The target is a sulfotransferase family protein from Gammaproteobacteria: MKAPRKIFITGLPRTGTTSICQAMLDLGFKVAHTAYSAEARSCAEVIADTPIFCDFEVLSKQYPEAKFVHLTRDSALWLPSIKQLLNRMFKNVTRTDGGFNPTLKRCYQSVFSPLTRDNINSDQFLSSIYQQHYHAVLNCFKEQPNRLLVIDVAQPESFTQLLSFLAIDSAPISGFKQVNIGGKITYWNSIKHINKVDSNLK

The starting binder is an antibody Fv, with a heavy chain (HC) and a light chain (LC): VH: QVQLVQSGAEVKKPGSSVKVSCKASGGDFLIEIFSWVRQAPGQGLEWMGGILPILRKTNYAQKFQGRVTITADESTSTAYMELSSLRSEDTAVYYCARGVIDSIPDGLDVWGQGTTVTVSS VL: QSVLTQPPSVSEAPRQRVTISCSGSSSIMGSYGINWYQQLPGKAPKLLIYYDDERPSGVSDRFSGSKSGTSASLAISGLQSEDEADYYCAAWNFVKIRAVFGGGTQLTVL

Predicted complex (target, then binder):
Amino acid sequence: MKAPRKIFITGLPRTGTTSICQAMLDLGFKVAHTAYSAEARSCAEVIADTPIFCDFEVLSKQYPEAKFVHLTRDSALWLPSIKQLLNRMFKNVTRTDGGFNPTLKRCYQSVFSPLTRDNINSDQFLSSIYQQHYHAVLNCFKEQPNRLLVIDVAQPESFTQLLSFLAIDSAPISGFKQVNIGGKITYWNSIKHINKVDSNLK
Amino acid sequence: QVQLVQSGAEVKKPGSSVKVSCKASGGDFLIEIFSWVRQAPGQGLEWMGGILPILRKTNYAQKFQGRVTITADESTSTAYMELSSLRSEDTAVYYCARGVIDSIPDGLDVWGQGTTVTVSS
Amino acid sequence: QSVLTQPPSVSEAPRQRVTISCSGSSSIMGSYGINWYQQLPGKAPKLLIYYDDERPSGVSDRFSGSKSGTSASLAISGLQSEDEADYYCAAWNFVKIRAVFGGGTQLTVL
């Protein structure tokens, strides 16, 4: 049997990682929305969010056959969403005496640097981070462009582009599901699926 | 230092096509965005379309959709704009311009010298 | 007119301050950074302001930009005769690979 293939989702938080992870579960992949342990990284075929949005360069070298999917989102939608998230997370990301997982803290502090109250409420700062991150992803794959797909999950052609990129001829679904319907937020933890990989798998 | 050097002036007949080149130097061609902007005599700037070469991703202004084709040749660091079915109102100066996705500067920060295209019978 | 609206001309005396307005729909102004370009007669445009209020290296601090709601402004203080030019606002979106220019404003320094 072949070694399991790896697919990494490099989009910044709030670019639709839950939607693509749900679709990848429906396509039959083992999926970790985040991965904090070597066991989770080894077991999952698809990994998104933390630590991928921070560590994609290292992961590209560690997994030279891996494919990467970068998620984009309209800045008019992303800016308010990322502000809400970062303000909610700020205390637990910046404290030194506990809070979130150390890997999560490292990724957020590295990518959204300097991580301050003023910066996380500045459209200009956040847009600069978005631009720098997008540029870094493109630069990482400029010698191997066939390893990279760039999509916006809200666009109608994006699901067909994903299937083509993964060489999937037929699929049990026809598009990405909306996960924030009717004012209710669908969190990854609320999704039940046998192929979900726990972020802290031992 | 980034420079954009465009091909020379052209005189064309109505109904023909024109292809303008834009050779880039001093930058990172694959991951920069190259746009084409035209300016008819006495008129304002009009964005026609652009390309991100690494993704071969293009977008065109609706006015030019179906008549304009923008391409990039990575081996020569050259962007091209081809406009078909020329009319007299396509007489203009055609500029190429480059934008970096990085935070500084954002937008069309480097411009070519312009290429005059005259459409007359 | 359906995208970015600028006054066709403005004028002001030397050493004074002038503002040039640019307005557009909420969707354009909310999704796009607003840039300003100066075009001297017979020359290619030059970027003066990007992402609403940032200045590229080498652009004088006499030029400043702002955006509020559906309106953006370019301000030029200490007007000089060499500021006589056409000025364009533009909306720029690097993800969508899209730019939209305003109609331009002719500045005269009297």

The site is mostly helical, running along target residues Q124, S127, Y130, Q131, Y134, H135, L138 and N139. It is flanked by K142 on the HC side and by T72 and D74 on the LC side. Numbering is sequential along each chain rather than by an antibody scheme, and binder residues always carry HC or LC.

All structures and outcomes here are computed, with no experimental check. Each design is compared with the reference, the best one so far, beginning with the starting Fv.

## HC 54

Q: Does the design with I to T at HC position 54 outperform the reference?

A: No, it is predicted to bind far worse. In CDR-H2, HC I54 rests against target L138, K142 and P145. With threonine, the complex cannot be modelled with confidence. A smaller, polar side chain probably covers this greasy patch poorly.

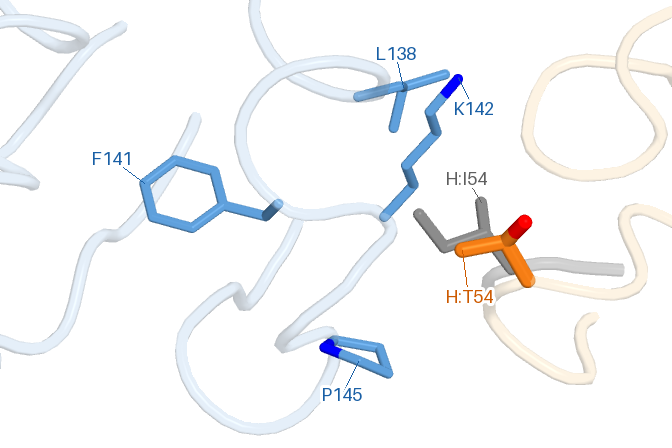
I to T at HC 54, overlaid on the reference pose near target L138, K142 and P145, with the old side chain gray, the new one orange and target residues blue. Each close-up shows one of several predicted models, with close polar atoms joined by dashes; a bond that most other predictions lack is treated as absent in the text.

## HC 102

Q: Rank D to K at HC position 102 against the reference: which binds more strongly?

A: The mutant is predicted to be stronger, and becomes the reference. HC D102, in CDR-H3, only grazes target Q131, Q132 and H135, and lysine only grazes the glutamines. The charge reversal may matter, but these contacts do not explain the gain.

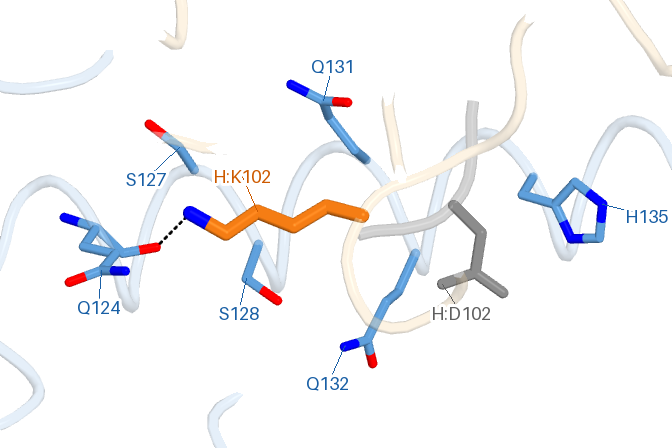
D to K at HC 102, beside target Q131, Q132 and H135.

## HC 30 and 31

Q: How do L to D at HC position 30 and I to S at HC position 31 together affect the bound state?

A: It is predicted to be greatly destabilised. In CDR-H1, HC L30 brushes target K142, while HC I31 nestles against H135, L138, N139 and K142. The double mutant has no reliable pose. Losing hydrophobic bulk is a plausible cause, though this design cannot separate the mutations.

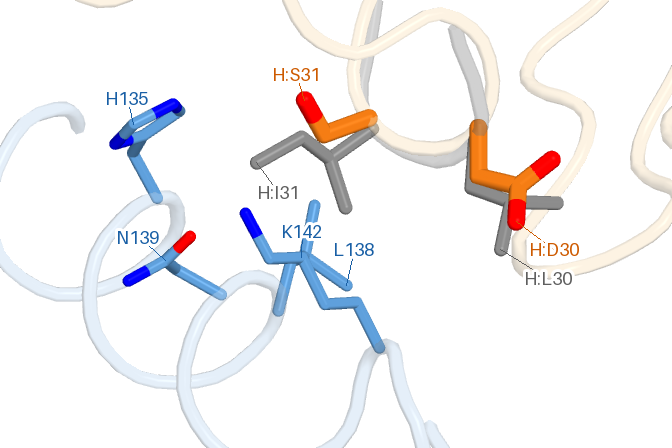
L to D at HC 30 and I to S at HC 31, overlaid on the reference pose near target H135, L138, N139 and K142.

## HC 101

Q: What is the call on I to L at HC position 101: keep, cut or indifferent?

A: Indifferent; predicted binding is flat, so the reference stays. Both isomers lean on target H135 from CDR-H3. Leucine adds a backbone hydrogen bond to it, with no evident benefit.

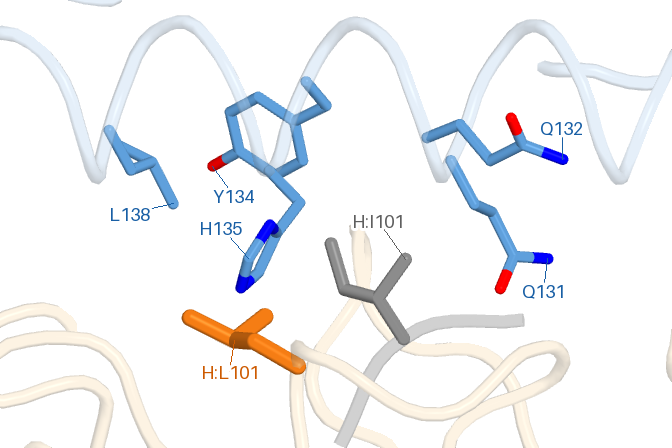
I to L at HC 101, near target Y134 and H135.

## HC 52

Q: Is L to I at HC position 52 likely to make the binder stickier?

A: No, it is predicted to be less sticky. HC L52, in CDR-H2, sits against target L138, whereas isoleucine only skims Y134 and L138. Branching closer to the backbone seems to spoil the fit.

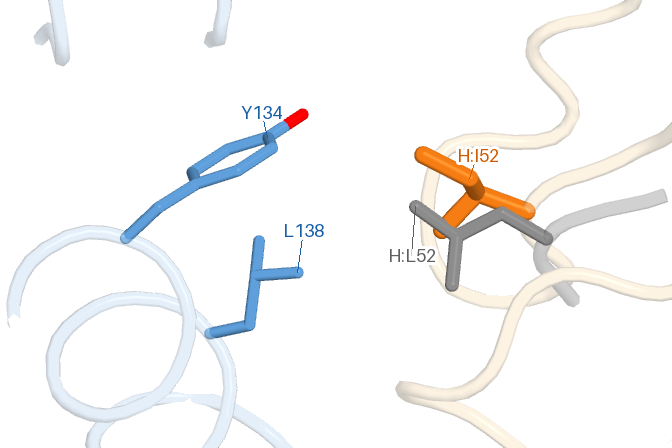
L to I at HC 52, beside target Y134 and L138.

## HC 31

Q: If we introduce I to M at HC position 31, should the binder improve?

A: No, expect no meaningful change. Methionine meets the same target residues, H135, L138, N139 and K142, suggesting that another sizeable nonpolar side chain can do the job. Elsewhere, HC S103 settles against target S128 and HC I54 loses P145. The reference stays.

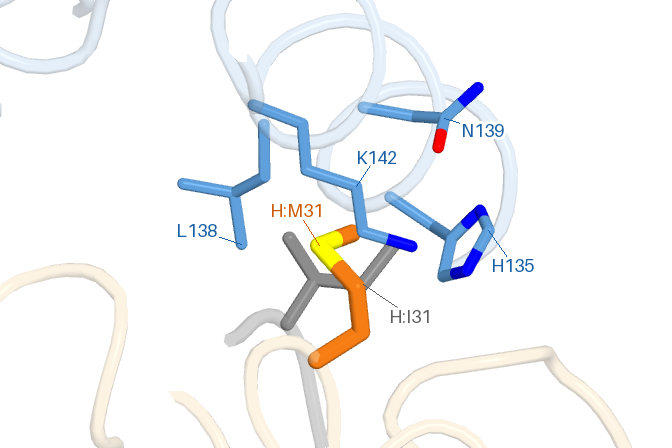
I to M at HC 31, among target H135, L138, N139 and K142.

## LC 94

Q: Does the design with F to R at LC position 94 outperform the reference?

A: No, its predicted binding is far weaker. LC F94, in CDR-L3, lies against target Y134, and arginine leaves the model without a trustworthy pose. A flexible, charged side chain is probably a poor substitute for a ring on this aromatic surface.

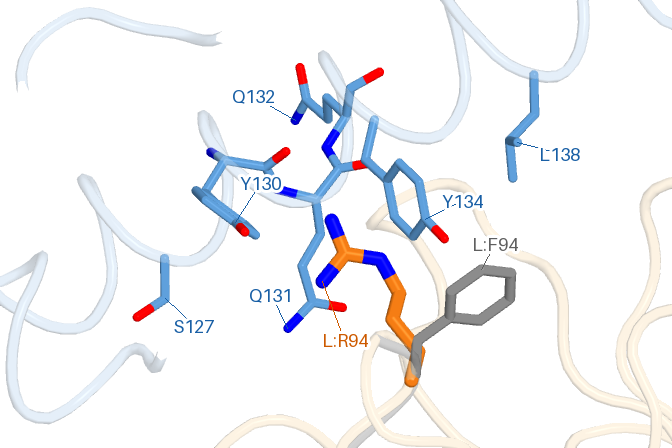
F to R at LC 94, overlaid on the reference pose near target Y130, Q131 and Y134.

## HC 52 and 103

Q: Which binds more strongly, the reference or a design with L to I at HC position 52 and S to D at HC position 103?

A: The reference, by a wide predicted margin. HC I52 loses target L138 and just reaches Y134. In CDR-H3, HC S103 lightly touches target S128 and Q132, while aspartate makes a backbone hydrogen bond to S128 and presses on Q132. The HC 52 mutation costs less alone, so aspartate appears to add harm in this pairing, despite its closer contacts.

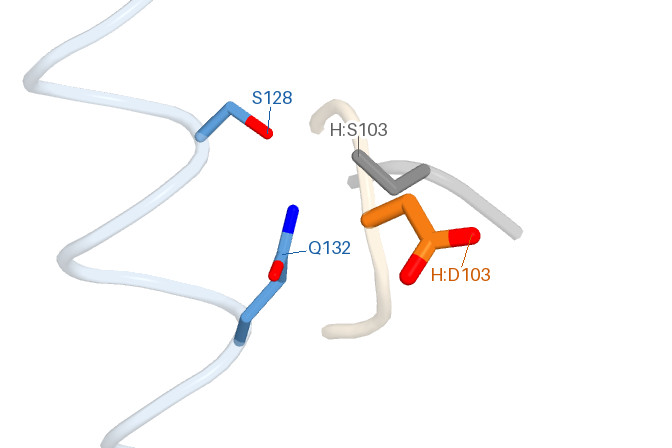
S to D at HC 103, beside target S128 and Q132.

## HC 30

Q: How does L to D at HC position 30 alone affect the bound state?

A: It is predicted to be essentially unaltered, and the reference stays. Leucine's faint contact with target K142 disappears, and aspartate forms no lasting salt bridge in its place. Elsewhere, LC E54 gains packing against target Q124. This tolerance suggests that the earlier CDR-H1 double mutant suffers from serine at HC 31, alone or in combination.

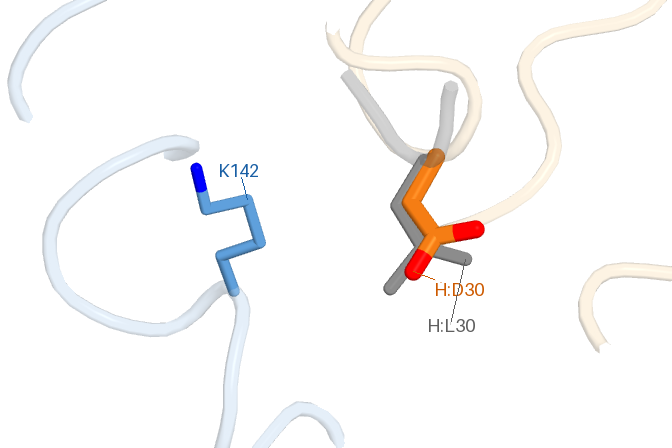
L to D at HC 30, near target K142.

## HC 101 and LC 95

Q: Keep, cut or indifferent on I to N at HC position 101 with V to I at LC position 95?

A: Indifferent; computed binding is level, and neither is carried forward. Asparagine still lies against target H135, so HC 101 seems able to accept a polar group. In CDR-L3, isoleucine touches target T72, Y130 and Y134, just as valine does.

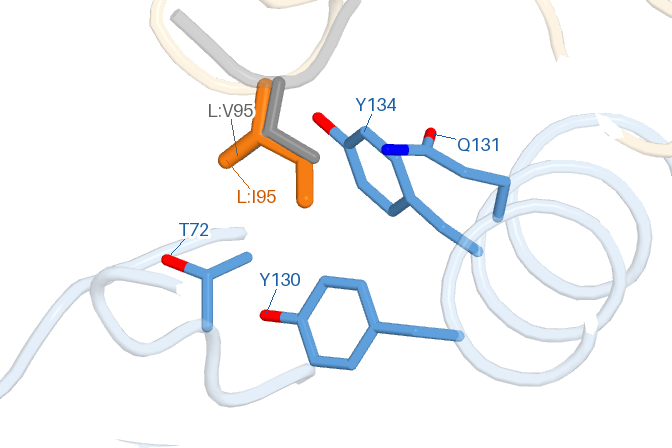
V to I at LC 95, against target T72, Y130 and Y134.

## HC 52

Q: Is L to F at HC position 52 likely to make the binder stickier?

A: No, weaker binding is predicted. Phenylalanine keeps leucine's contact with target L138, but HC I31 loses its hold on H135. The ring may nudge the neighbouring loop. Since isoleucine also falls short, shape appears to matter here beyond hydrophobicity.

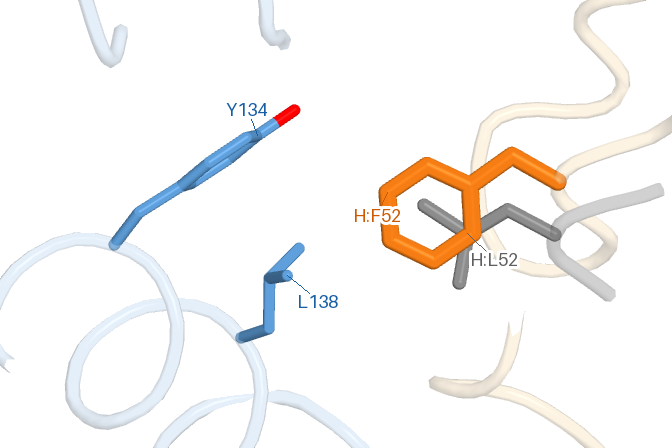
L to F at HC 52, beside target Y134 and L138.

## HC 105 and LC 95

Q: If we introduce P to I at HC position 105 and V to L at LC position 95, should the binder improve?

A: Yes, improvement is expected, and this becomes the reference. HC P105 has no persistent target contact, while isoleucine brushes Q131. LC L95 keeps valine's partners, target T72, Y130 and Y134. HC I101 also gains a backbone hydrogen bond to target Q131. Removing proline may let CDR-H3 settle, or leucine may fit more snugly, but neither mutation is tested alone.

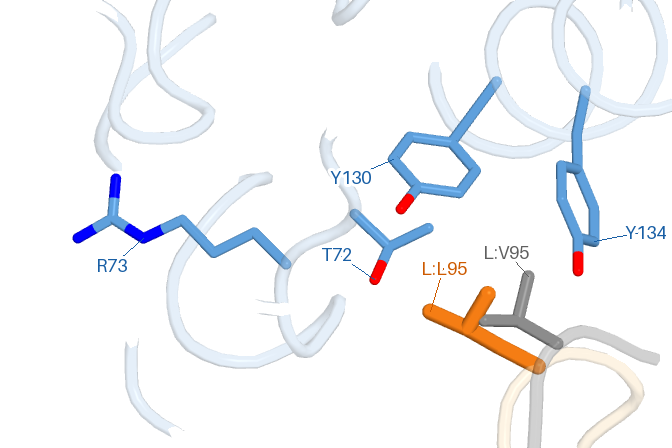
V to L at LC 95, against target T72, Y130 and Y134.

## HC 104

Q: Does the design with I to V at HC position 104 outperform the reference?

A: No, they are predicted to perform alike, so the reference stays. The shorter side chain gives up a marginal contact with target S128. HC D106 gains packing and a hydrogen bond with target Q131 as HC I101 loses its backbone bond there, changes that may offset each other.

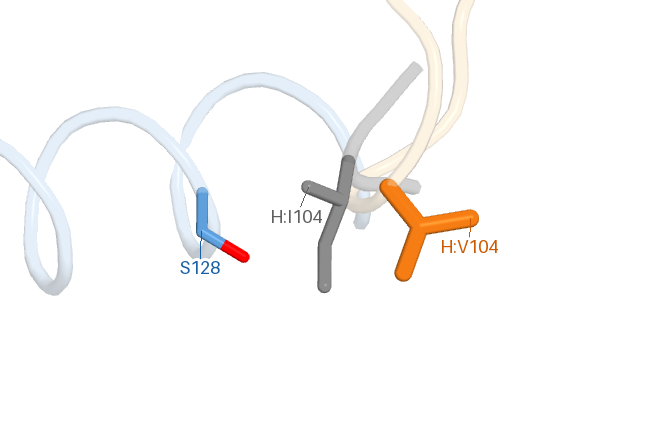
I to V at HC 104, near target S128.

## HC 101

Q: Rank I to L at HC position 101 against the current reference: which binds more strongly?

A: The mutant comes out stronger in the prediction, and is kept. Both residues contact target Y134 and H135 and hydrogen bond to Q131 through the backbone, so the contacts offer no explanation. This mutation is neutral before the HC 105 and LC 95 changes, suggesting that its value depends on them.

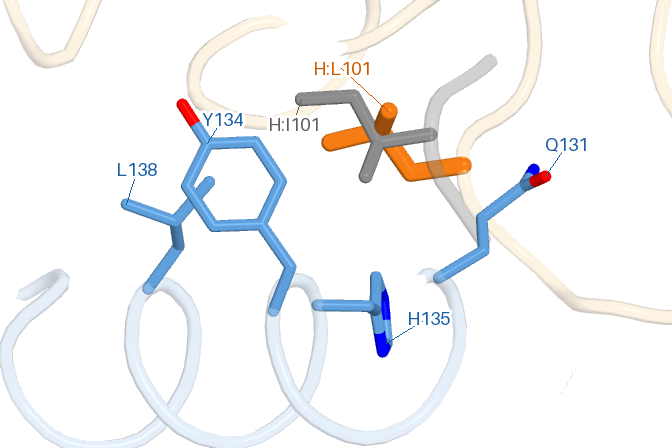
I to L at HC 101, near target Q131, Y134 and H135.

## What this target wants

The best design overall carries I to L at HC position 101, D to K at HC position 102, P to I at HC position 105 and V to L at LC position 95. It has a confidently modelled interface and is predicted to bind far better than the start: VH: QVQLVQSGAEVKKPGSSVKVSCKASGGDFLIEIFSWVRQAPGQGLEWMGGILPILRKTNYAQKFQGRVTITADESTSTAYMELSSLRSEDTAVYYCARGVLKSIIDGLDVWGQGTTVTVSS VL: QSVLTQPPSVSEAPRQRVTISCSGSSSIMGSYGINWYQQLPGKAPKLLIYYDDERPSGVSDRFSGSKSGTSASLAISGLQSEDEADYYCAAWNFLKIRAVFGGGTQLTVL

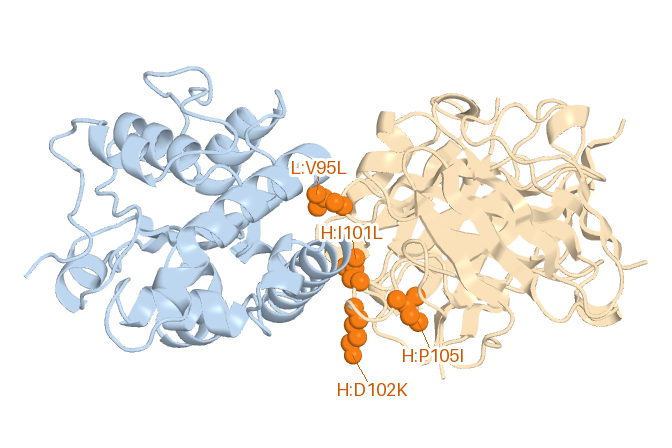
The whole final complex, with the target pale blue, the binder pale orange and side chains that differ from the start as orange spheres.

The predictions favor nonpolar cover around target L138: isoleucine or methionine at HC 31, leucine at HC 52 and isoleucine at HC 54. On the target's Y130 and Y134 face, they favor phenylalanine at LC 94 and an aliphatic residue at LC 95. In CDR-H3, they favor lysine over aspartate at HC 102, and leucine at HC 101 once HC I105 and LC L95 are present.

Polar contacts frame this core, though no design mutates them. HC D28 and LC K96 form salt bridges with target K142 and D74, respectively, while LC Y51 and LC E54 hydrogen bond to target S127 and Q124.

HC 30 and HC 104 tolerate the changes tried. The predictions argue against threonine at HC 54, arginine at LC 94, and isoleucine or phenylalanine at HC 52. Serine at HC 31 and aspartate at HC 103 also look risky, though each appears only in a double mutant.